Fitting a nanobody to an acidic helical surface

A surface rich in glutamate poses a chemical problem: carboxylates are comfortable in water, and a binder that covers them must replace the hydrogen bonds they lose. At this site on a TfoX N-terminal domain-containing protein from Flavobacteriales, glutamates lie among nonpolar side chains, so a binder has to accommodate both. The structures and outcomes described here come from a structural model and, though plausible, have not been checked by experiment.

Target: MPFDTVLAERIRNSLQAFPGPIRNDMSEKRMFGGLAFLLRGKMTVGVIGKEMVVRIVGEKMEGILGMEGVRPMDFNKKPMKEFVFVSSEAMEHEEELSGWISLGIEHARRTLNL

Starting nanobody: QVQLVESGGGLVQAGGSLRLSCAASGRISKRYSIGWFRQAQGKEREFVATIYLSRGWKYYTNSVKGRFTISRDDATNTVYLQMNSLKPEDTAIYYCAAAPAFYFLFSTSPSGVDYWGQGTQVTVSS

Here is the predicted structure of the unmutated complex.
Amino acid sequence: MPFDTVLAERIRNSLQAFPGPIRNDMSEKRMFGGLAFLLRGKMTVGVIGKEMVVRIVGEKMEGILGMEGVRPMDFNKKPMKEFVFVSSEAMEHEEELSGWISLGIEHARRTLNL
Amino acid sequence: QVQLVESGGGLVQAGGSLRLSCAASGRISKRYSIGWFRQAQGKEREFVATIYLSRGWKYYTNSVKGRFTISRDDATNTVYLQMNSLKPEDTAIYYCAAAPAFYFLFSTSPSGVDYWGQGTQVTVSS
């Protein structure tokens, strides 16, 4: 399987606690061997294997990459400056999962000028 | 339930140092972050630094990186903010705050904070 369906369902369930404008504007798209969650077409978080991909606003990247269980996403010597992989242990608790989702939503909202 | 008590504020010359303490009374879940906000005269309360109790993850606002260090002592249930190389623009009331998990990483809004301290004044003279 290209992505963990249990993690995808955890993300869906977590999104139910988000405000209606966010929740109602979220969509899913299969891409890059995984599943992406999009806010009005902009990537927020995704699932690849058992890990979550999170799109982080650039000014937060240095601090976020210093956290255990977080690693940079590289693409052929061209670093993905606004993406991190988050291990399953770094989102073991639902409060942690919702925090990562919130960071991805922050990026999308800034891109959309919301 | 939970009370947060700050100490260590005071008057200091520019370039000086202070260490703030935030003692938590009562039981606070390790799935909380404890952090610091500050409010200068006539300005909105702003995020400074946080530590996530479960994993020890730390996060700082850009203006204090390299000058301030947040730490904790689990034995005394106390969080510290070591403030070095203080500048007049660091003058503010500093509030200890506790919020679930990552709240401080994704929000500068104080509205999601569950517990506030009463604040301690830090004044940095030029």

Numbering runs sequentially along each chain, without an antibody scheme. The binder meets the target through R31 in CDR1, Y52, R55, W57 and Y59 in CDR2, and A101, F102, L105 and F106 in CDR3. Each step makes substitutions in the current lead, initially this starting design, and is compared with it.

Step 1 tries R55M, and predicted binding is much weaker. The arginine forms salt bridges with target E92 and E96 and a hydrogen bond to the backbone of target E89. Methionine can do neither, which may be why the variant cannot be placed reliably. It is dropped.

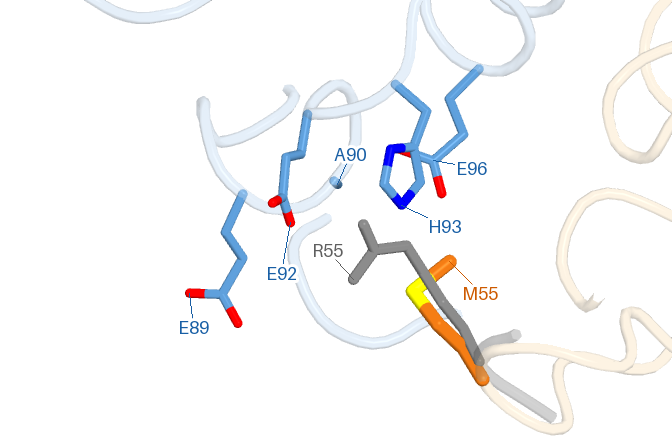
R55M laid onto the earlier pose near target E89, E92 and E96, with the old side chain gray, the new one orange and target residues blue. Dashes in these pictures mark polar contacts in a single prediction; the text counts only contacts that most of the models share.

Step 2, W57M, also weakens predicted binding sharply and is discarded. Tryptophan lies against target M67, A90 and W100 and hydrogen-bonds to the backbone of target E68. The variant's position is uncertain, but methionine lacks both the broad ring and its NH donor.

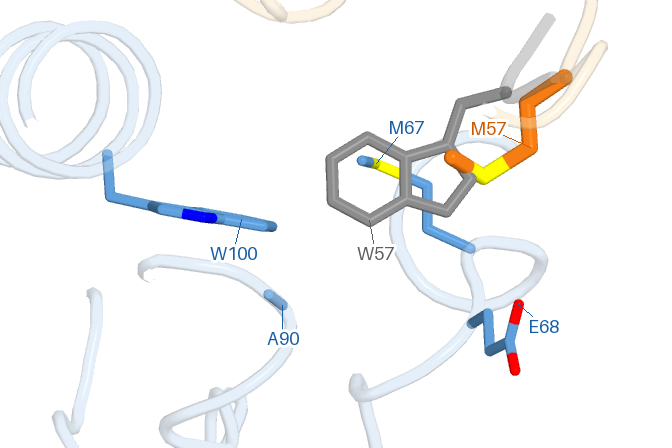
W57M beside target M67, E68, A90 and W100.

With L105Y in step 3, predicted binding is weaker, so leucine stays. The backbone hydrogen bond to target K60 survives, and tyrosine adds contact with target I64 and M67. These contacts do not explain the decline.

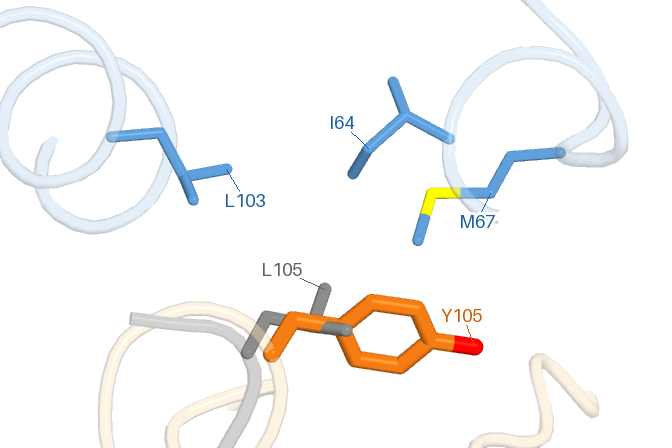
L105Y beside target I64, M67 and L103.

Step 4 combines W57F and G112N, giving much weaker predicted binding, and neither is kept. No dependable pose emerges. Phenylalanine cannot donate tryptophan's hydrogen bond to target E68, while G112 in CDR3 has no lasting target contact to lose. That makes W57F the likelier cause, although asparagine could disturb the loop.

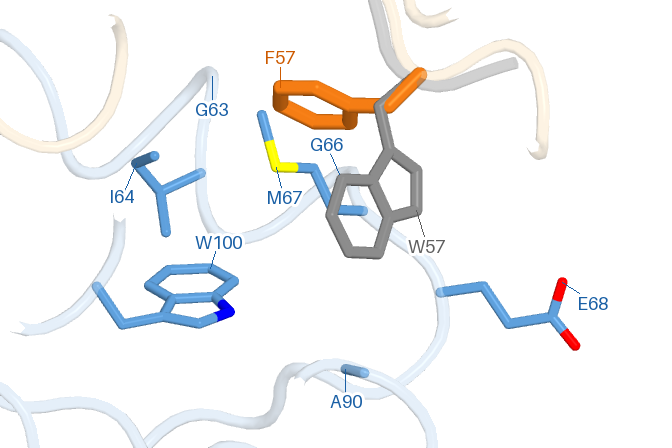
W57F laid onto the earlier pose near target M67, E68, A90 and W100.

In step 5, R31Y and R55E leave predicted binding far weaker, and the pair is dropped. R31 normally hydrogen-bonds to target H93 and forms a salt bridge with target E95. The variant, whose placement is unresolved, loses two positive charges and puts a negative one where R55 met glutamates. Repulsion is plausible, but the two effects cannot be separated.

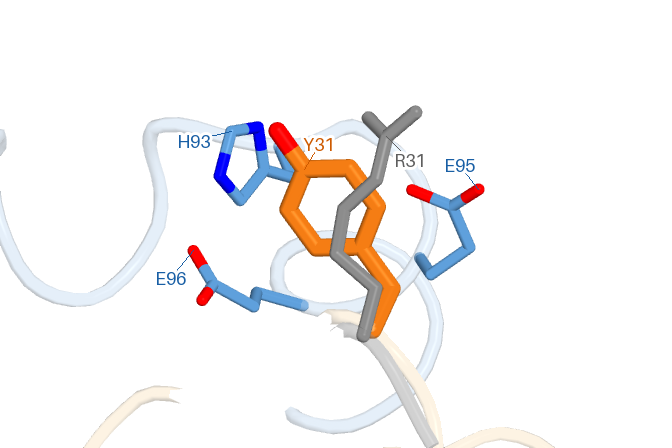
R31Y laid onto the earlier pose near target H93, E95 and E96.

Step 6 brings A101G and F106V, and predicted binding is stronger. Glycine only grazes target E95, where alanine rested, and valine keeps phenylalanine's contacts with target S102 and L103. Smaller residues may let CDR3 settle more comfortably, though neither can be credited alone. Both enter the current lead.

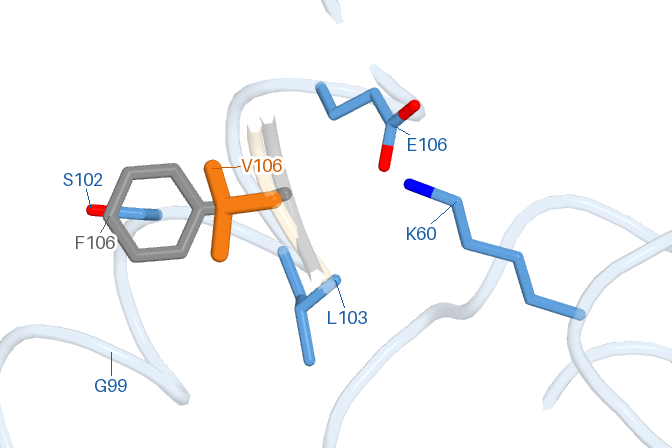
F106V beside target G99, S102 and L103.

F102M, in step 7, strengthens predicted binding and is carried forward. Methionine meets the same target residues as phenylalanine: E96, G99 and W100. Its flexible chain perhaps follows this helix surface better than a rigid ring.

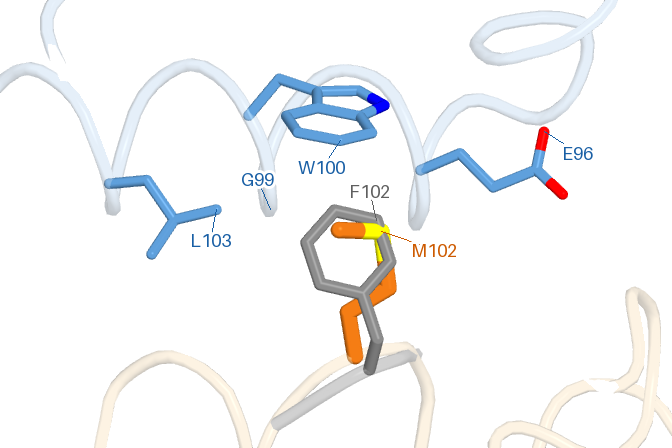
F102M beside target E96, G99 and W100.

Step 8 pairs R55M with the reversal M102F; predicted binding is weaker, and the current lead stands. M55 gives up arginine's polar bonds and only brushes the target, while F102 additionally reaches target L103. Contact with target M67 shifts from binder L105 to Y59. Undoing step 7 probably contributes to the loss.

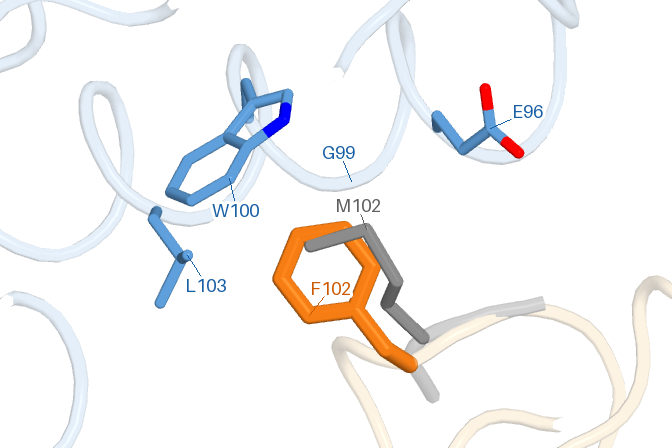
M102F beside target E96, G99, W100 and L103.

For Y52Q with S54A in step 9, predicted binding is much weaker, and both are set aside. Tyrosine lies against target E96 and hydrogen-bonds to it, whereas glutamine scarcely reaches it. Alanine loses serine's faint contact with target H93 and E96. The tyrosine is probably the greater loss, though it is not tested alone here.

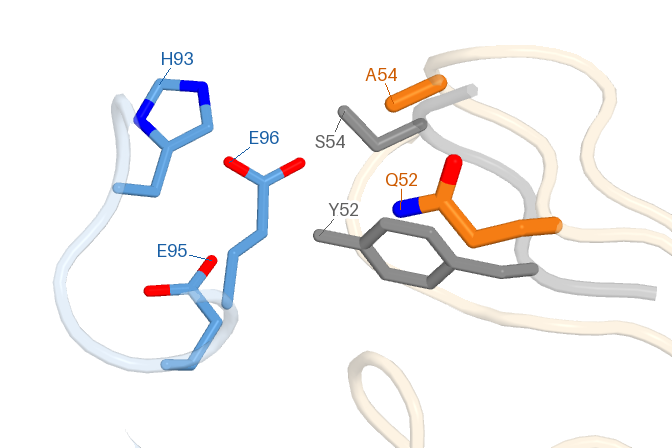
Y52Q and S54A near target H93, E95 and E96.

Step 10 tries R55M alone on the current lead, and predicted binding is essentially unchanged. The salt bridges to target E92 and E96 vanish, as do the hydrogen bonds from R55 to target E89 and from R31 to target H93. Since this substitution was costly in step 1, the revised CDR3 seems to make R55 dispensable, which also points to M102F as the cause in step 8. With no gain, arginine stays.

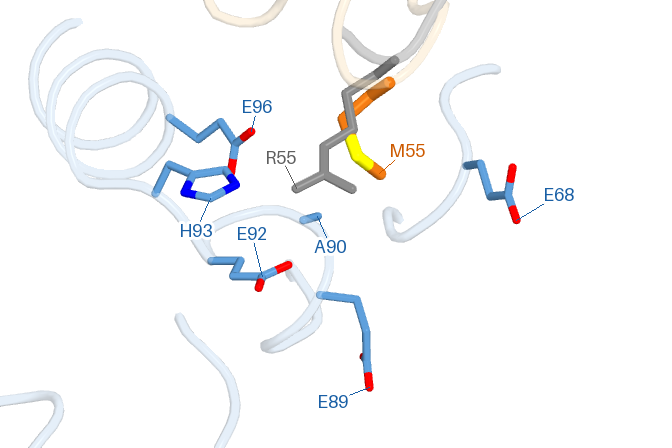
R55M beside target E68, E89, E92 and E96.

Y59W in step 11 gives weaker predicted binding and is not kept. Both rings lie against target K60 and G63, but only tyrosine hydrogen-bonds to the backbone of target E59 in this design. The larger ring apparently offers nothing to compensate.

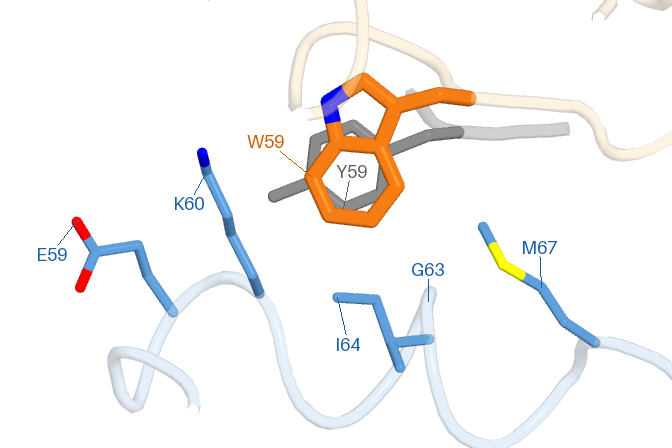
Y59W beside target E59, K60 and G63.

After G101S in step 12, predicted binding is about the same, so glycine remains. Serine sits closer to target E95 and hydrogen-bonds to its backbone. The new bond may merely repay the cost of taking a hydroxyl out of water.

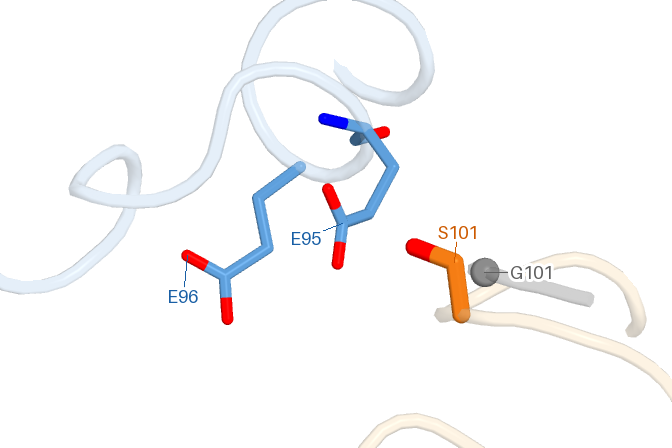
G101S beside target E95 and E96.

Step 13, Y52K, makes predicted binding much weaker and is discarded. Lysine forms salt bridges with target E95 and E96, replacing tyrosine's hydrogen bond and ring contact with E96. Charge matching is evidently not enough here, and the shape of the ring probably matters.

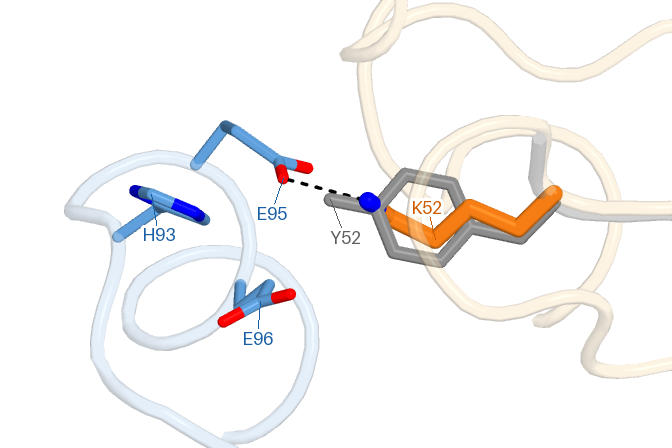
Y52K beside target H93, E95 and E96.

With R31L in step 14, predicted binding is far weaker, and arginine is retained. Leucine holds none of its contacts with target H93 and E95. Farther away, binder Y59 and L105 lose target K60, and binder V106 loses target S102, suggesting that R31 helps set the orientation of the whole nanobody.

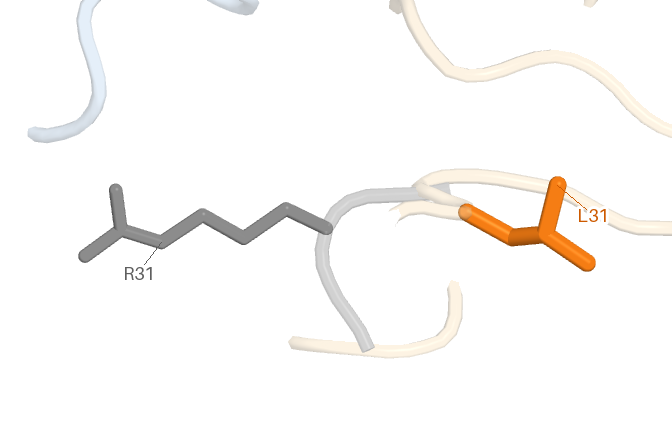
R31L, with the old binder laid onto the new pose and no target residue close enough to be drawn.

Step 15 introduces R31T and S54P, for which predicted binding is weaker; neither is adopted. Threonine still touches target H93 and E95 but lacks arginine's hydrogen bond and salt bridge. Proline skims target E96, and binder V106 gains a backbone hydrogen bond to target K60. The lost charge is a plausible cause, though proline may also strain CDR2.

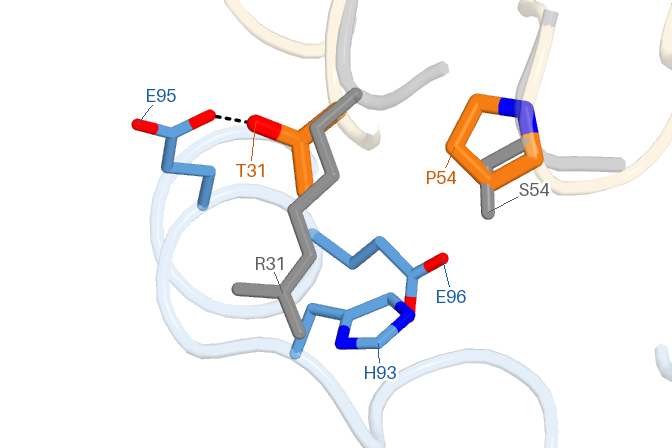
R31T and S54P near target H93, E95 and E96.

R55Y and Y59P together, in step 16, weaken predicted binding greatly and are dropped. The model cannot settle on a pose. R55 had bonded to target E89, E92 and E96, and Y59 had covered target K60 and G63. Given step 10, losing arginine alone seems insufficient, so the proline or the bulk of Y55 may be responsible.

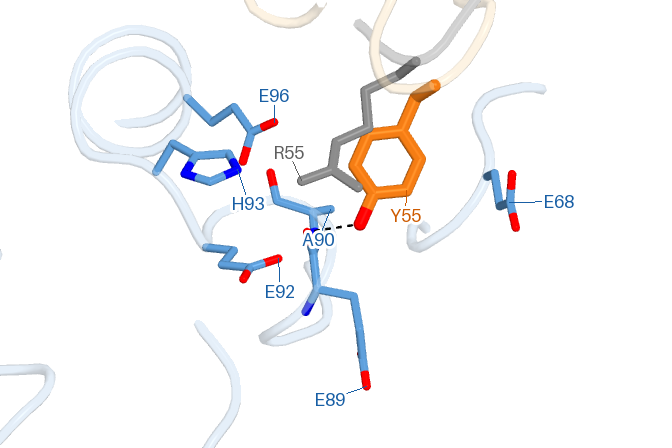
R55Y beside target E68, E89, E92 and E96.

Step 17 combines S54R and R55M, and predicted binding is stronger. Where serine made only faint contact, R54 takes over the salt bridges to target E92 and E96 and the hydrogen bond to the E89 backbone, and leans against target H93. M55 now rests on target E68, E89 and A90, although binder R31 loses its hydrogen bond to H93. Since R55M alone was neutral, the gain likely comes from R54, perhaps helped by its new neighbour. Both join the current lead.

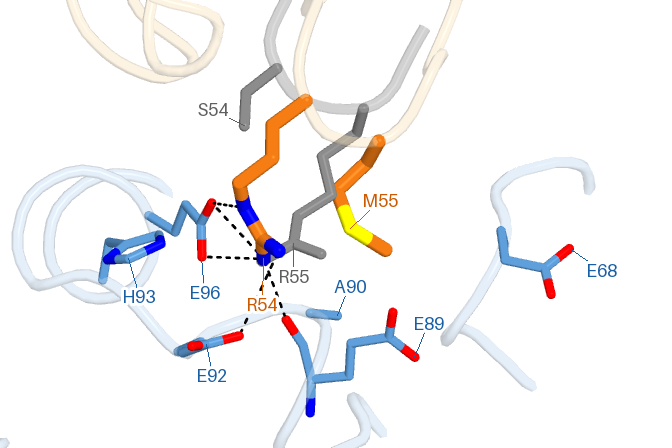
S54R and R55M beside target E68, E89, A90, E92, H93 and E96.

In step 18, Y52D with G101M yields much weaker predicted binding, and the current lead is unchanged. Aspartate loses tyrosine's hold on target E96 and may be repelled by it. Methionine touches target H93, E95 and E96, more than glycine did, but could crowd them. At target K60, binder V106 gains a backbone hydrogen bond while Y59 loses contact. The outcome fits the earlier losses at position 52 without isolating either substitution.

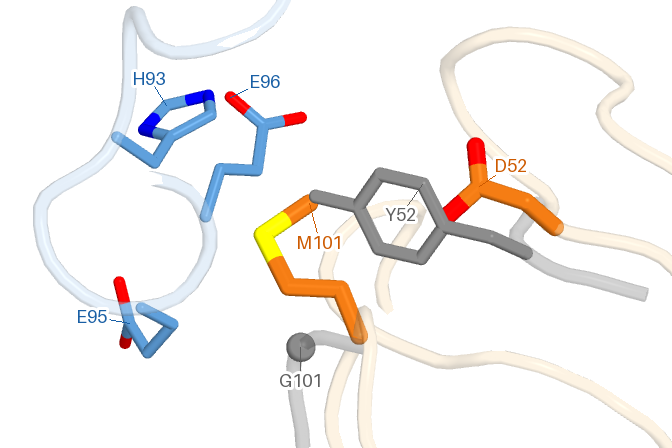
Y52D and G101M near target H93, E95 and E96.

The best design is that of step 17, carrying S54R, R55M, A101G, F102M and F106V. Its interface is modelled with confidence, and its predicted binding is much stronger than that of the starting nanobody.

Final nanobody: QVQLVESGGGLVQAGGSLRLSCAASGRISKRYSIGWFRQAQGKEREFVATIYLRMGWKYYTNSVKGRFTISRDDATNTVYLQMNSLKPEDTAIYYCAAAPGMYFLVSTSPSGVDYWGQGTQVTVSS

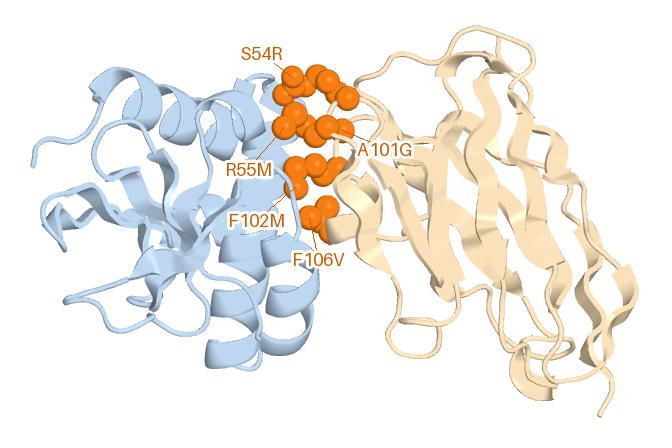
The final complex, with the target pale blue, the binder pale orange and side chains that differ from the start as orange spheres.

For the target's acidic patch, the predictions favor well-placed arginines: binder R31 against E95, and R54 against E92 and E96, with methionine beside it at 55. They favor tyrosine at 52 for target E96, tryptophan at 57 over target M67, A90 and W100, and tyrosine at 59 along target K60 and G63. In CDR3 they prefer glycine or serine at 101, methionine at 102 against target G99 and W100, leucine at 105, and valine at 106, tested only together with G101.

They argue against replacing Y52 or W57, removing the charge at 31, or putting larger rings at 59 and 105. Acidic residues facing the glutamates and prolines in CDR2 also look unfavorable, though these appear only in pairs. Extra contacts, even salt bridges, do not by themselves make predicted binding stronger.